# Mutating a nanobody against an archaeal arginine–tRNA ligase

The target, arginine–tRNA ligase from Candidatus Bathyarchaeota archaeon (possibly one domain): MLNVSPLKVVNFTWDRVLNFEANSGPYIQYAYARANSILRKYGSASLPPAKPELLNHPLERRLIIELSKFPEVFQEAADQYRVESLTQYASRLAEAFNLFYDHLPVLKAEGDLKASRLWLVEGVRKVLGNCLSLMGIPTLKRM

The starting nanobody: QVQLQESGGGLVQPGGSLRLSCAASGTTVSNYLMGWYRQAPGKERELVASITSDGETYYAESVEGRFTISRDNVKNTLYLQMNSLKPEDTAMYYCRDWRTESWGQGTQVTVSS

Modelled complex:
Amino acid sequence: MLNVSPLKVVNFTWDRVLNFEANSGPYIQYAYARANSILRKYGSASLPPAKPELLNHPLERRLIIELSKFPEVFQEAADQYRVESLTQYASRLAEAFNLFYDHLPVLKAEGDLKASRLWLVEGVRKVLGNCLSLMGIPTLKRM
Amino acid sequence: QVQLQESGGGLVQPGGSLRLSCAASGTTVSNYLMGWYRQAPGKERELVASITSDGETYYAESVEGRFTISRDNVKNTLYLQMNSLKPEDTAMYYCRDWRTESWGQGTQVTVSS
Repeated sequence: MLNVSPLKVVNFTWDRVLNFEANSGPYIQYAYARANSILRKYGSASLPPAKPELLNHPLERRLIIELSKFPEVFQEAADQYRVESLTQYASRLAEAFNLFYDHLPVLKAEGDLKASRLWLVEGVRKVLGNCLSLMGIPTLKRM
Repeated sequence: QVQLQESGGGLVQPGGSLRLSCAASGTTVSNYLMGWYRQAPGKERELVASITSDGETYYAESVEGRFTISRDNVKNTLYLQMNSLKPEDTAMYYCRDWRTESWGQGTQVTVSS
């Protein structure tokens, strides 16, 4: 059985952290910052109940599909040390979110649709935050 | 660093056509989400069209069916084909790569008889 130590993972991912900064970093970070900003402008500590059946726009569906892939992508990155796959996933999620945000109102939407779209924004913030954190965890264990 | 230069604007009569170009350097137009925005005098910038890294296209309702976004990977150029132009399409048009927060100078489109 092949076992890979945390130290080996940290060393192996250093070059990928540098490539992240040069290639994908700003793209992912901007999307995270946009999601964060939307939730801060909303201002409430909690989100109202969502009605997922209202999320029928193709851009909403594209975003939901990308969000749903995170558990599998996370497991593959952890099990197989495929940080590149995590970076590619985060870039696709950022793209789907930017499309959604630029074409569909969130804070200016009304009622249950607003609540449901805010739930998508919260999901994006959590998943992109986790992706950014996971890309940094191997570096934090490096000597 | 990414640089974007818009061109192809001009004066055209209602019902006419124009094709805008956005020459890119420091990136390829096929690698990232790209788009066209416009800003009429006294109004906020609004999204006109987007093209994804995998080539899917999306349009504002006001231009759907009249405008077509595309790109040419050989020339590293983003295009906006604008048909059936109306006076309300009069605006400064900008292209955008989502990695930058800066806007270029844009290209003016004026639709009047």

The site was largely helical. The target offered aromatic Tyr27 and Tyr30, hydrophobic Leu59 and Leu99, and polar or charged Arg62, Glu95, Asp102 and His103. Numbering is sequential along each chain, not by an antibody scheme.

All structures and binding effects here were computed, not measured in a laboratory. Each step mutated the parent sequence, the best design so far, and mutations were carried forward only where stated.

## S50A and T52I

In CDR2, Ser50 hydrogen-bonded to target His103, and Thr52 lay against target Glu95 and Leu99. The variant was predicted to bind far worse. It had no reliable placement, possibly because alanine cannot make serine's hydrogen bond.

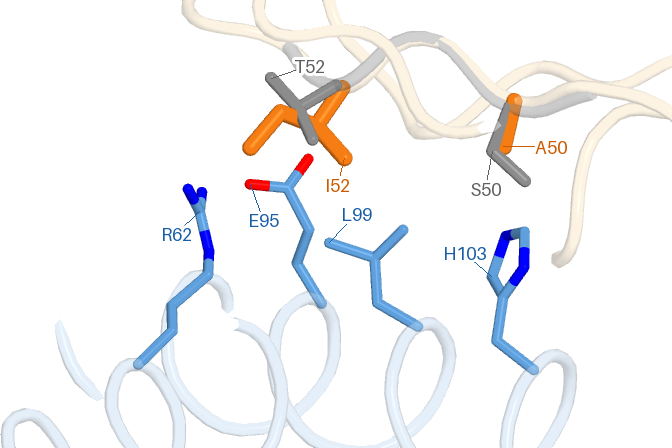
S50A and T52I (old side chains gray, new orange) with target Glu95, Leu99 and His103 (blue). These views use one predicted model apiece and draw its polar contacts as dashes; some don't hold up in repeat predictions, and the text doesn't count them.

## D54Y and Y58P

In CDR2, Asp54 formed a salt bridge with target Arg62 near like-charged Glu95, while Tyr58 covered target Leu59 and Leu99. The modelled interaction suffered. No clear pose emerged; tyrosine removed a charge, and proline may have distorted the backbone.

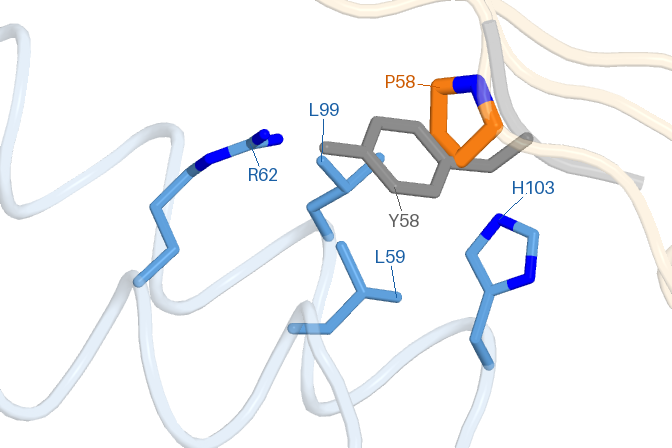
Y58P with target Leu59 and Leu99.

## S50M and Y58L

Binder Ser50 bonded to target His103, and Tyr58 met the target's two leucines. Predicted binding fell sharply. New contacts were uncertain, but methionine lacks a hydroxyl and leucine a flat ring, and either could matter.

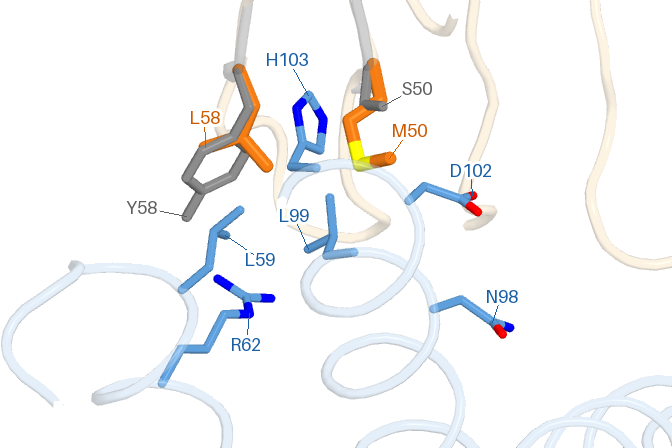
S50M and Y58L with target Leu59, Leu99 and His103.

## S50W and R99L

Ser50, the partner of target His103, changed alongside CDR3's Arg99, which rested on target Tyr27. The computed complex appeared far less stable than the parent's. Its geometry was unsettled, perhaps because tryptophan overfilled serine's space.

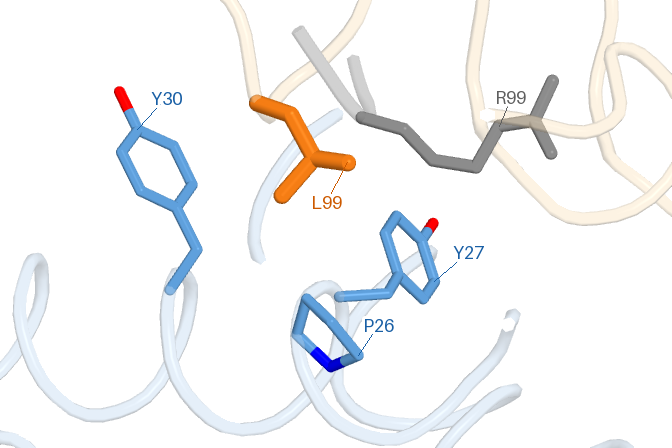
R99L with target Pro26, Tyr27 and Tyr30.

## L33V and R99A

CDR1's Leu33 nestled against target Glu95, Asn98 and Leu99, and binder Arg99 against target Tyr27. With both shortened, modelled binding appeared greatly diminished. The variant found no convincing fit, plausibly because the smaller side chains left gaps.

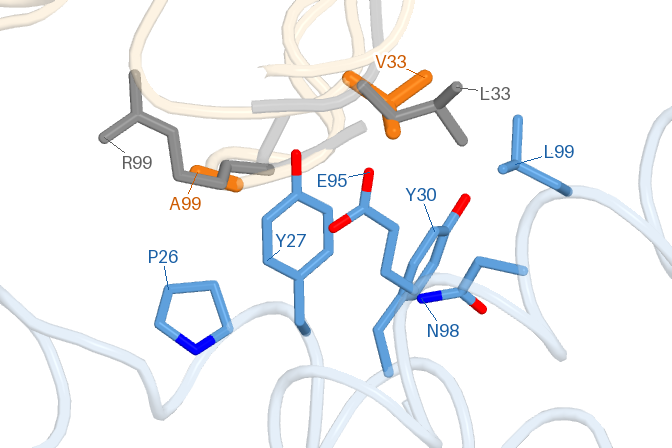
L33V and R99A with target Tyr27, Glu95, Asn98 and Leu99.

## L33Y and T52R

Binder Leu33 and Thr52 both touched target Glu95 and Leu99. The prediction pointed to a far worse binder. No dependable contacts emerged, though two larger residues may have crowded that helix.

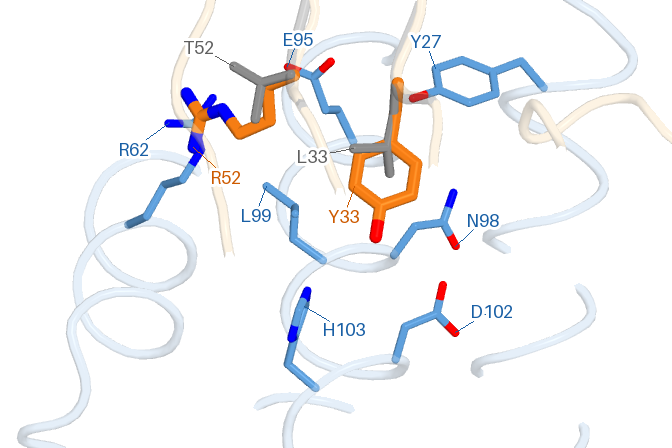
L33Y and T52R with target Glu95, Asn98 and Leu99.

## L33R and Y59Q

Binder Leu33 sat against the helix bearing target Leu99, whereas CDR2's Tyr59 only grazed target His103. This variant was expected to bind far worse. It could not be placed reliably; burying a charge at position 33 was one possible cost.

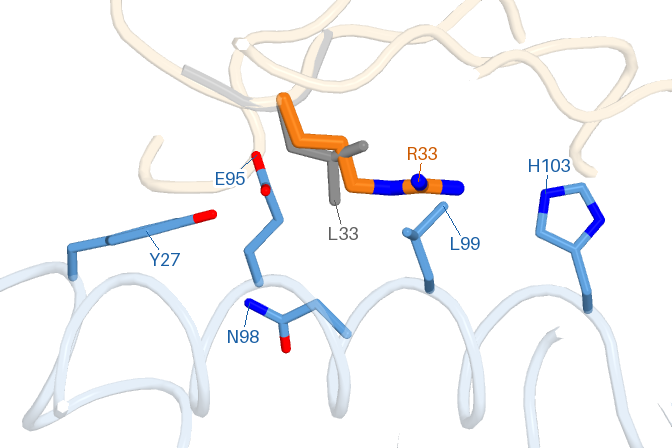
L33R with target Glu95, Asn98 and Leu99.

## Y58N and E101W

Binder Tyr58 covered the target's leucines, and CDR3's Glu101 leaned on target Tyr30. The predicted interaction suffered badly. The arrangement was unresolved, but small, polar asparagine seemed a poor match for a hydrophobic patch.

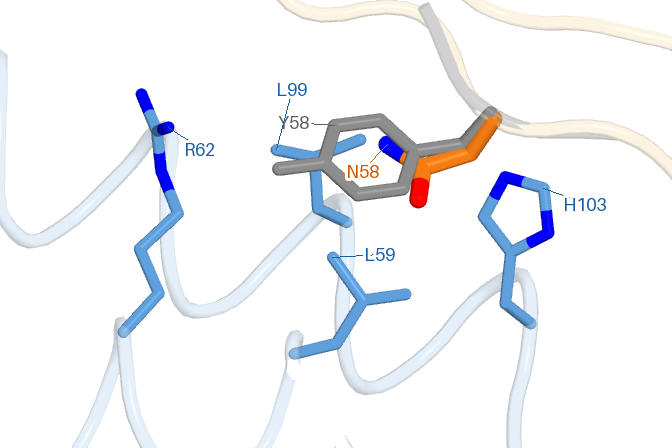
Y58N with target Leu59 and Leu99.

## Y32E and Y58W

CDR1's Tyr32 bonded to the backbone of target Asn23 and touched target Tyr27; binder Tyr58 lay over the leucine patch. Computed binding dropped steeply. Without a trustworthy pose, either the lost ring at 32 or the larger ring at 58 could have been responsible.

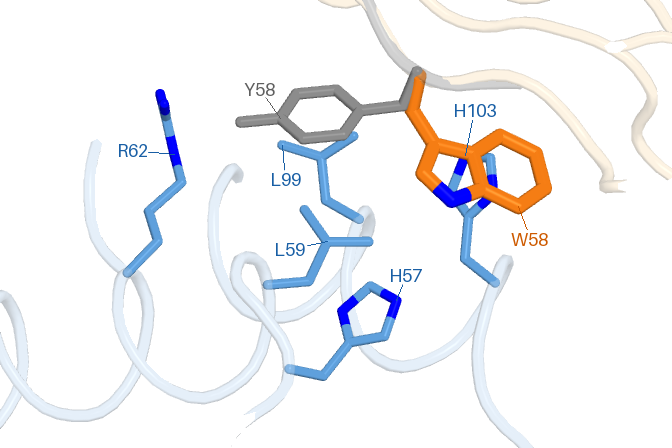
Y58W with target Leu59, Leu99 and His103.

## N31L and Y58F

CDR1's Asn31 had no consistent partner, while binder Tyr58 contacted target Leu59 and Leu99. The modelled complex appeared more stable, and both mutations entered the parent sequence.

Leu31 reached target Arg16, Asn19 and Phe20, and Phe58 kept both leucines while adding target His103. Binder Thr28 gained a hydrogen bond to target Asn19, Tyr32 lost its bond to target Asn23, and Asp54 no longer sat close to target Glu95. Added packing and less repulsion may have helped, though neither mutation was tested alone.

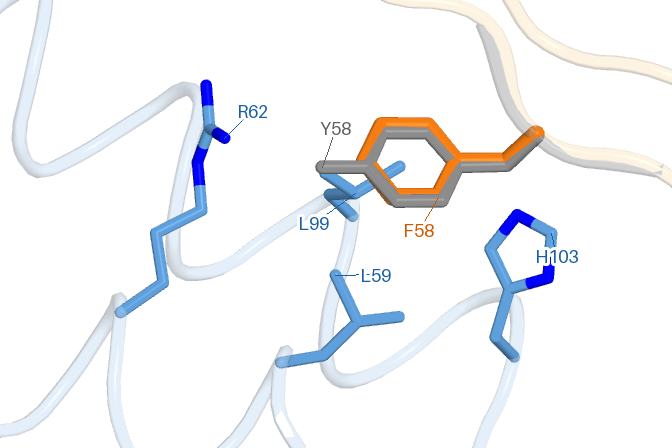
Y58F with target Leu59, Leu99 and His103.

## Y32D and W98F

Binder Tyr32 now touched target Asn23 and Tyr27 and bonded to the backbone of target Ser24. CDR3's Trp98 lay against target Pro26, Tyr27 and Tyr30. With these mutations, predicted binding was much diminished. No definite pose remained, perhaps because both removed aromatic surface beside target Tyr27.

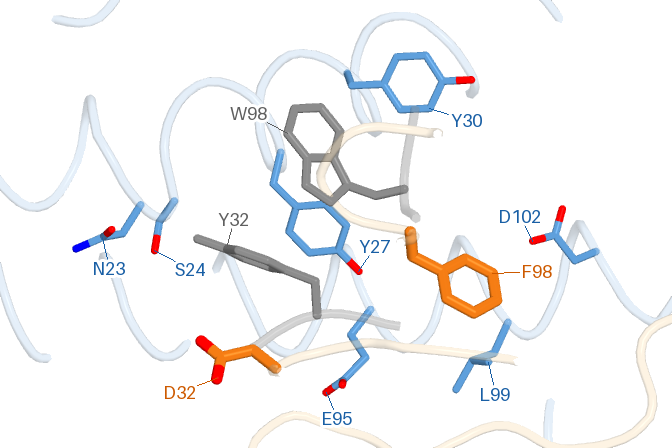
Y32D and W98F with target Asn23, Ser24, Tyr27 and Tyr30.

## T52I and E101Q

In this parent, Thr52 touched target Glu95, and Glu101 had no lasting contact. The prediction indicated a better binder, and both mutations were kept.

Ile52 spanned target Glu95 and Leu99, and Gln101 met target Tyr30. Binder Tyr32 regained its bond to target Asn23, Leu33's backbone bond moved from target Glu95 to Tyr27, and framework Tyr37 settled against target Asp102, while Thr28's bond disappeared. Isoleucine plausibly suited its leucine neighbor. Its presence here also suggested that S50A had driven the first step's loss, although the parents differed.

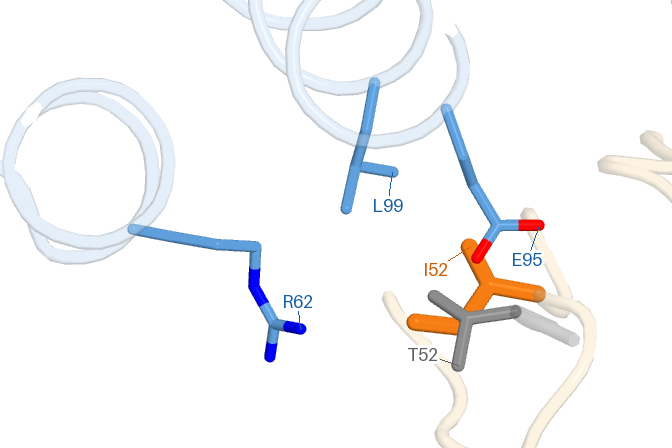
T52I with target Glu95 and Leu99.

## I52R and R96L

Binder Ile52 contacted target Glu95 and Leu99, while CDR3's Arg96 sat near like-charged target Arg34. The variant was computed to bind far worse. Its placement was uncertain; a long, charged residue at 52 may have outweighed any relief from repulsion.

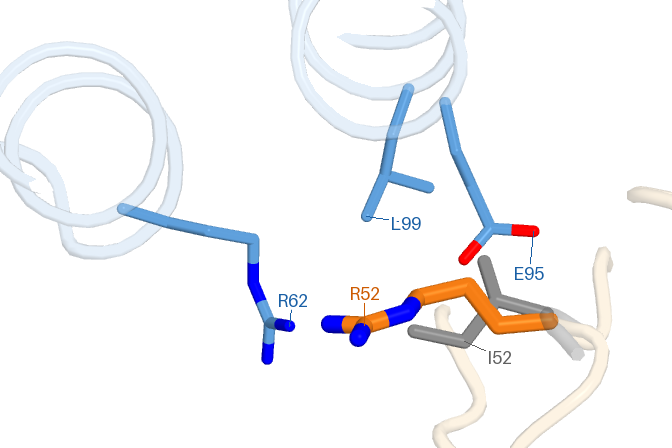
I52R with target Arg62, Glu95 and Leu99.

## Y32F and I52H

Binder Tyr32 bonded to target Asn23 and touched target Tyr27; binder Ile52 adjoined target Glu95 and Leu99. The modelled interaction suffered heavily. Contacts could not be assigned, leaving the lost hydroxyl and the polar histidine both as suspects.

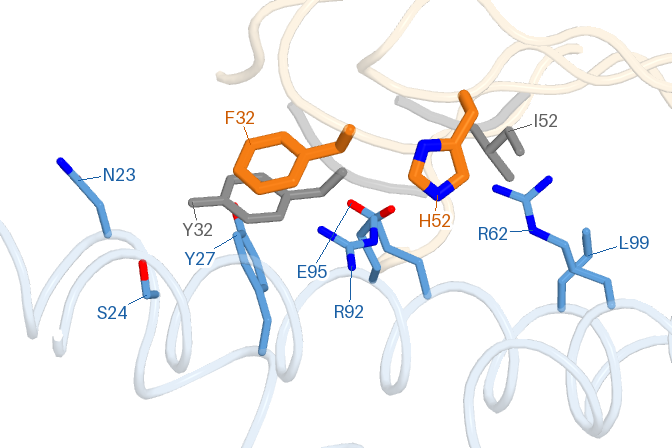
Y32F and I52H with target Asn23, Tyr27, Glu95 and Leu99.

## S30G and E56S

CDR1's Ser30 made no regular contact, and CDR2's Glu56 formed a salt bridge with target Arg62. Predicted binding went up, and this became the parent sequence.

Gly30 still had no partner, and Ser56 merely brushed Arg62. Binder Tyr32 gained packing and a hydrogen bond with target Ser24, and Leu33 recovered its backbone bond to target Glu95. The mutated residues' own contacts did not explain the gain; glycine may have let CDR1 settle differently.

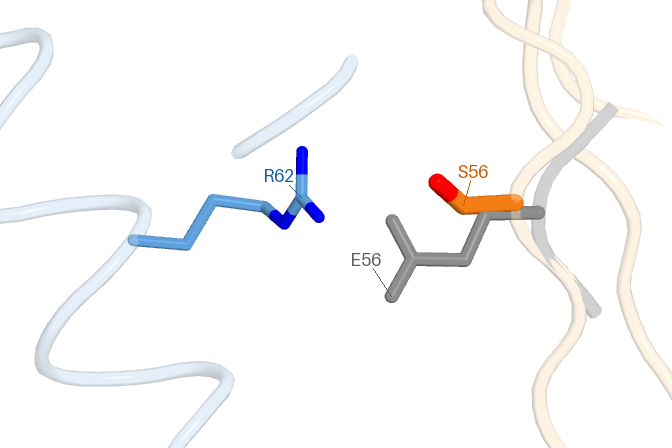
E56S with target Arg62.

## S50R and S53W

Binder Ser50 bonded to target His103, while Ser53 held target Glu95 through backbone and side chain. The predicted complex appeared far less stable. No credible pose formed, perhaps because bulky residues disrupted these close hydrogen bonds.

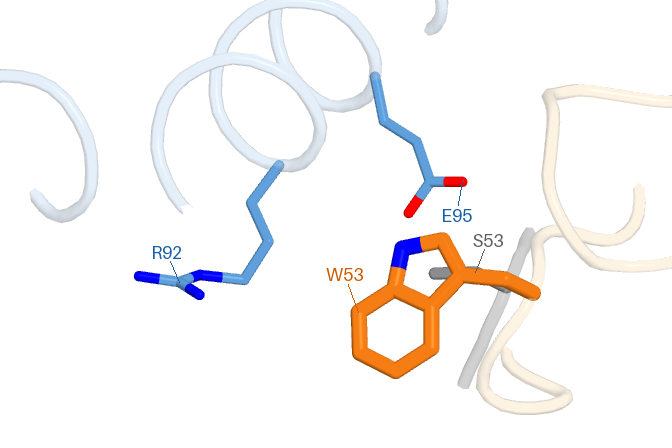
S53W with target Arg92 and Glu95.

## W98H and Q101Y

Binder Trp98 now rested among target Arg34, Asn98, Tyr101 and Asp102. Binder Gln101 touched target Tyr30 and bonded to target Arg34. With both replaced, computed binding appeared greatly diminished.

His98 contacted target Tyr27, Tyr30 and Asn98 and bonded to Asp102, while the new tyrosine met target Tyr30 and Met143. Binder Leu33 lost its bond to target Glu95, and Tyr37 its packing against target Asp102. Together with the smaller ring and glutamine's missing bond, these losses probably outweighed the new contacts and the eased repulsion at binder Arg96.

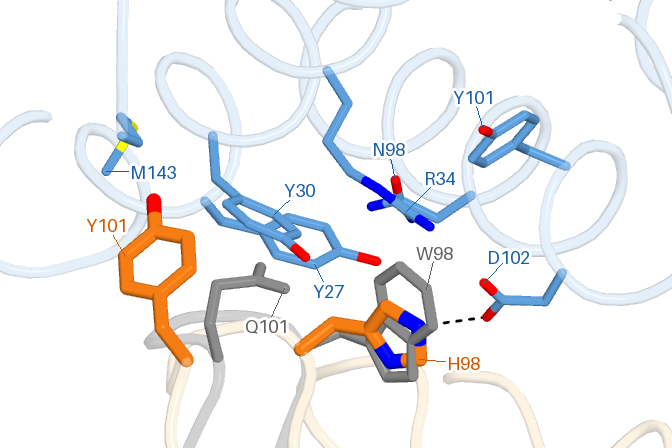
W98H and Q101Y with target Tyr30, Arg34, Asp102 and Met143.

## L31T and D54R

By now binder Leu31 only skimmed target Glu95, while Asp54 retained its salt bridge with target Arg62. The prediction was for a far worse binder. No firm pose emerged; the reversed charge may have repelled Arg62.

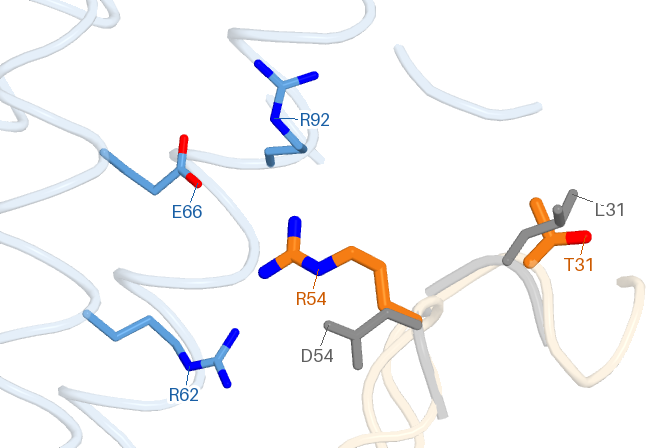
L31T and D54R with target Arg62, Glu66 and Arg92.

## The resulting design and the target's preferences

The best design carried S30G, N31L, T52I, E56S, Y58F and E101Q. It was predicted to bind far better than the start, with a confidently modelled interface.

Its sequence: QVQLQESGGGLVQPGGSLRLSCAASGTTVGLYLMGWYRQAPGKERELVASIISDGSTFYAESVEGRFTISRDNVKNTLYLQMNSLKPEDTAMYYCRDWRTQSWGQGTQVTVSS

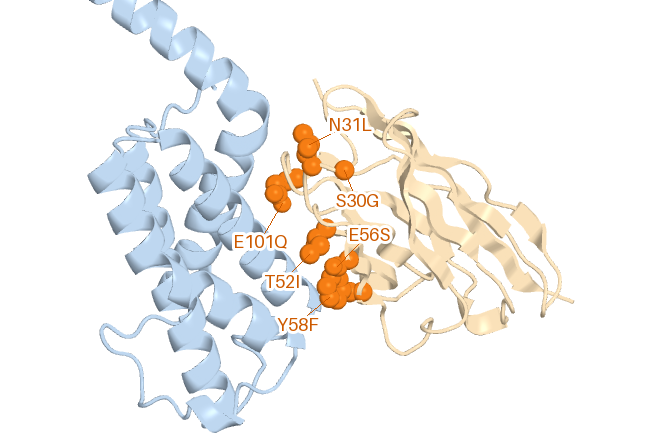
The final complex, with the target pale blue, the binder pale orange and mutated side chains as orange spheres.

The predictions favored hydrophobic residues around target Leu99: leucine at binder position 33, isoleucine at 52 and phenylalanine at 58. Beside them, they favored small hydrogen-bonding serines at 50 and 53, facing target His103 and Glu95, and an acidic residue at 54 for target Arg62. The salt bridge from position 56 appeared dispensable.

The preferred binder also used Tyr32's ring and hydrogen bonds at target Asn23, Ser24 and Tyr27, with its own Arg99 alongside. It set broad Trp98 and framework Tyr37 and Leu47 against target Asp102, and neutral, polar Gln101 against target Tyr30 and Arg34.

The predictions disfavored bulk at 50 or 53, arginine at 33, 52 or 54, replacing Tyr32, Leu33, Ser50, Trp98 or Arg99, and every residue tried at 58 other than tyrosine or phenylalanine. Because mutations always came in pairs, each single-position preference remains an inference.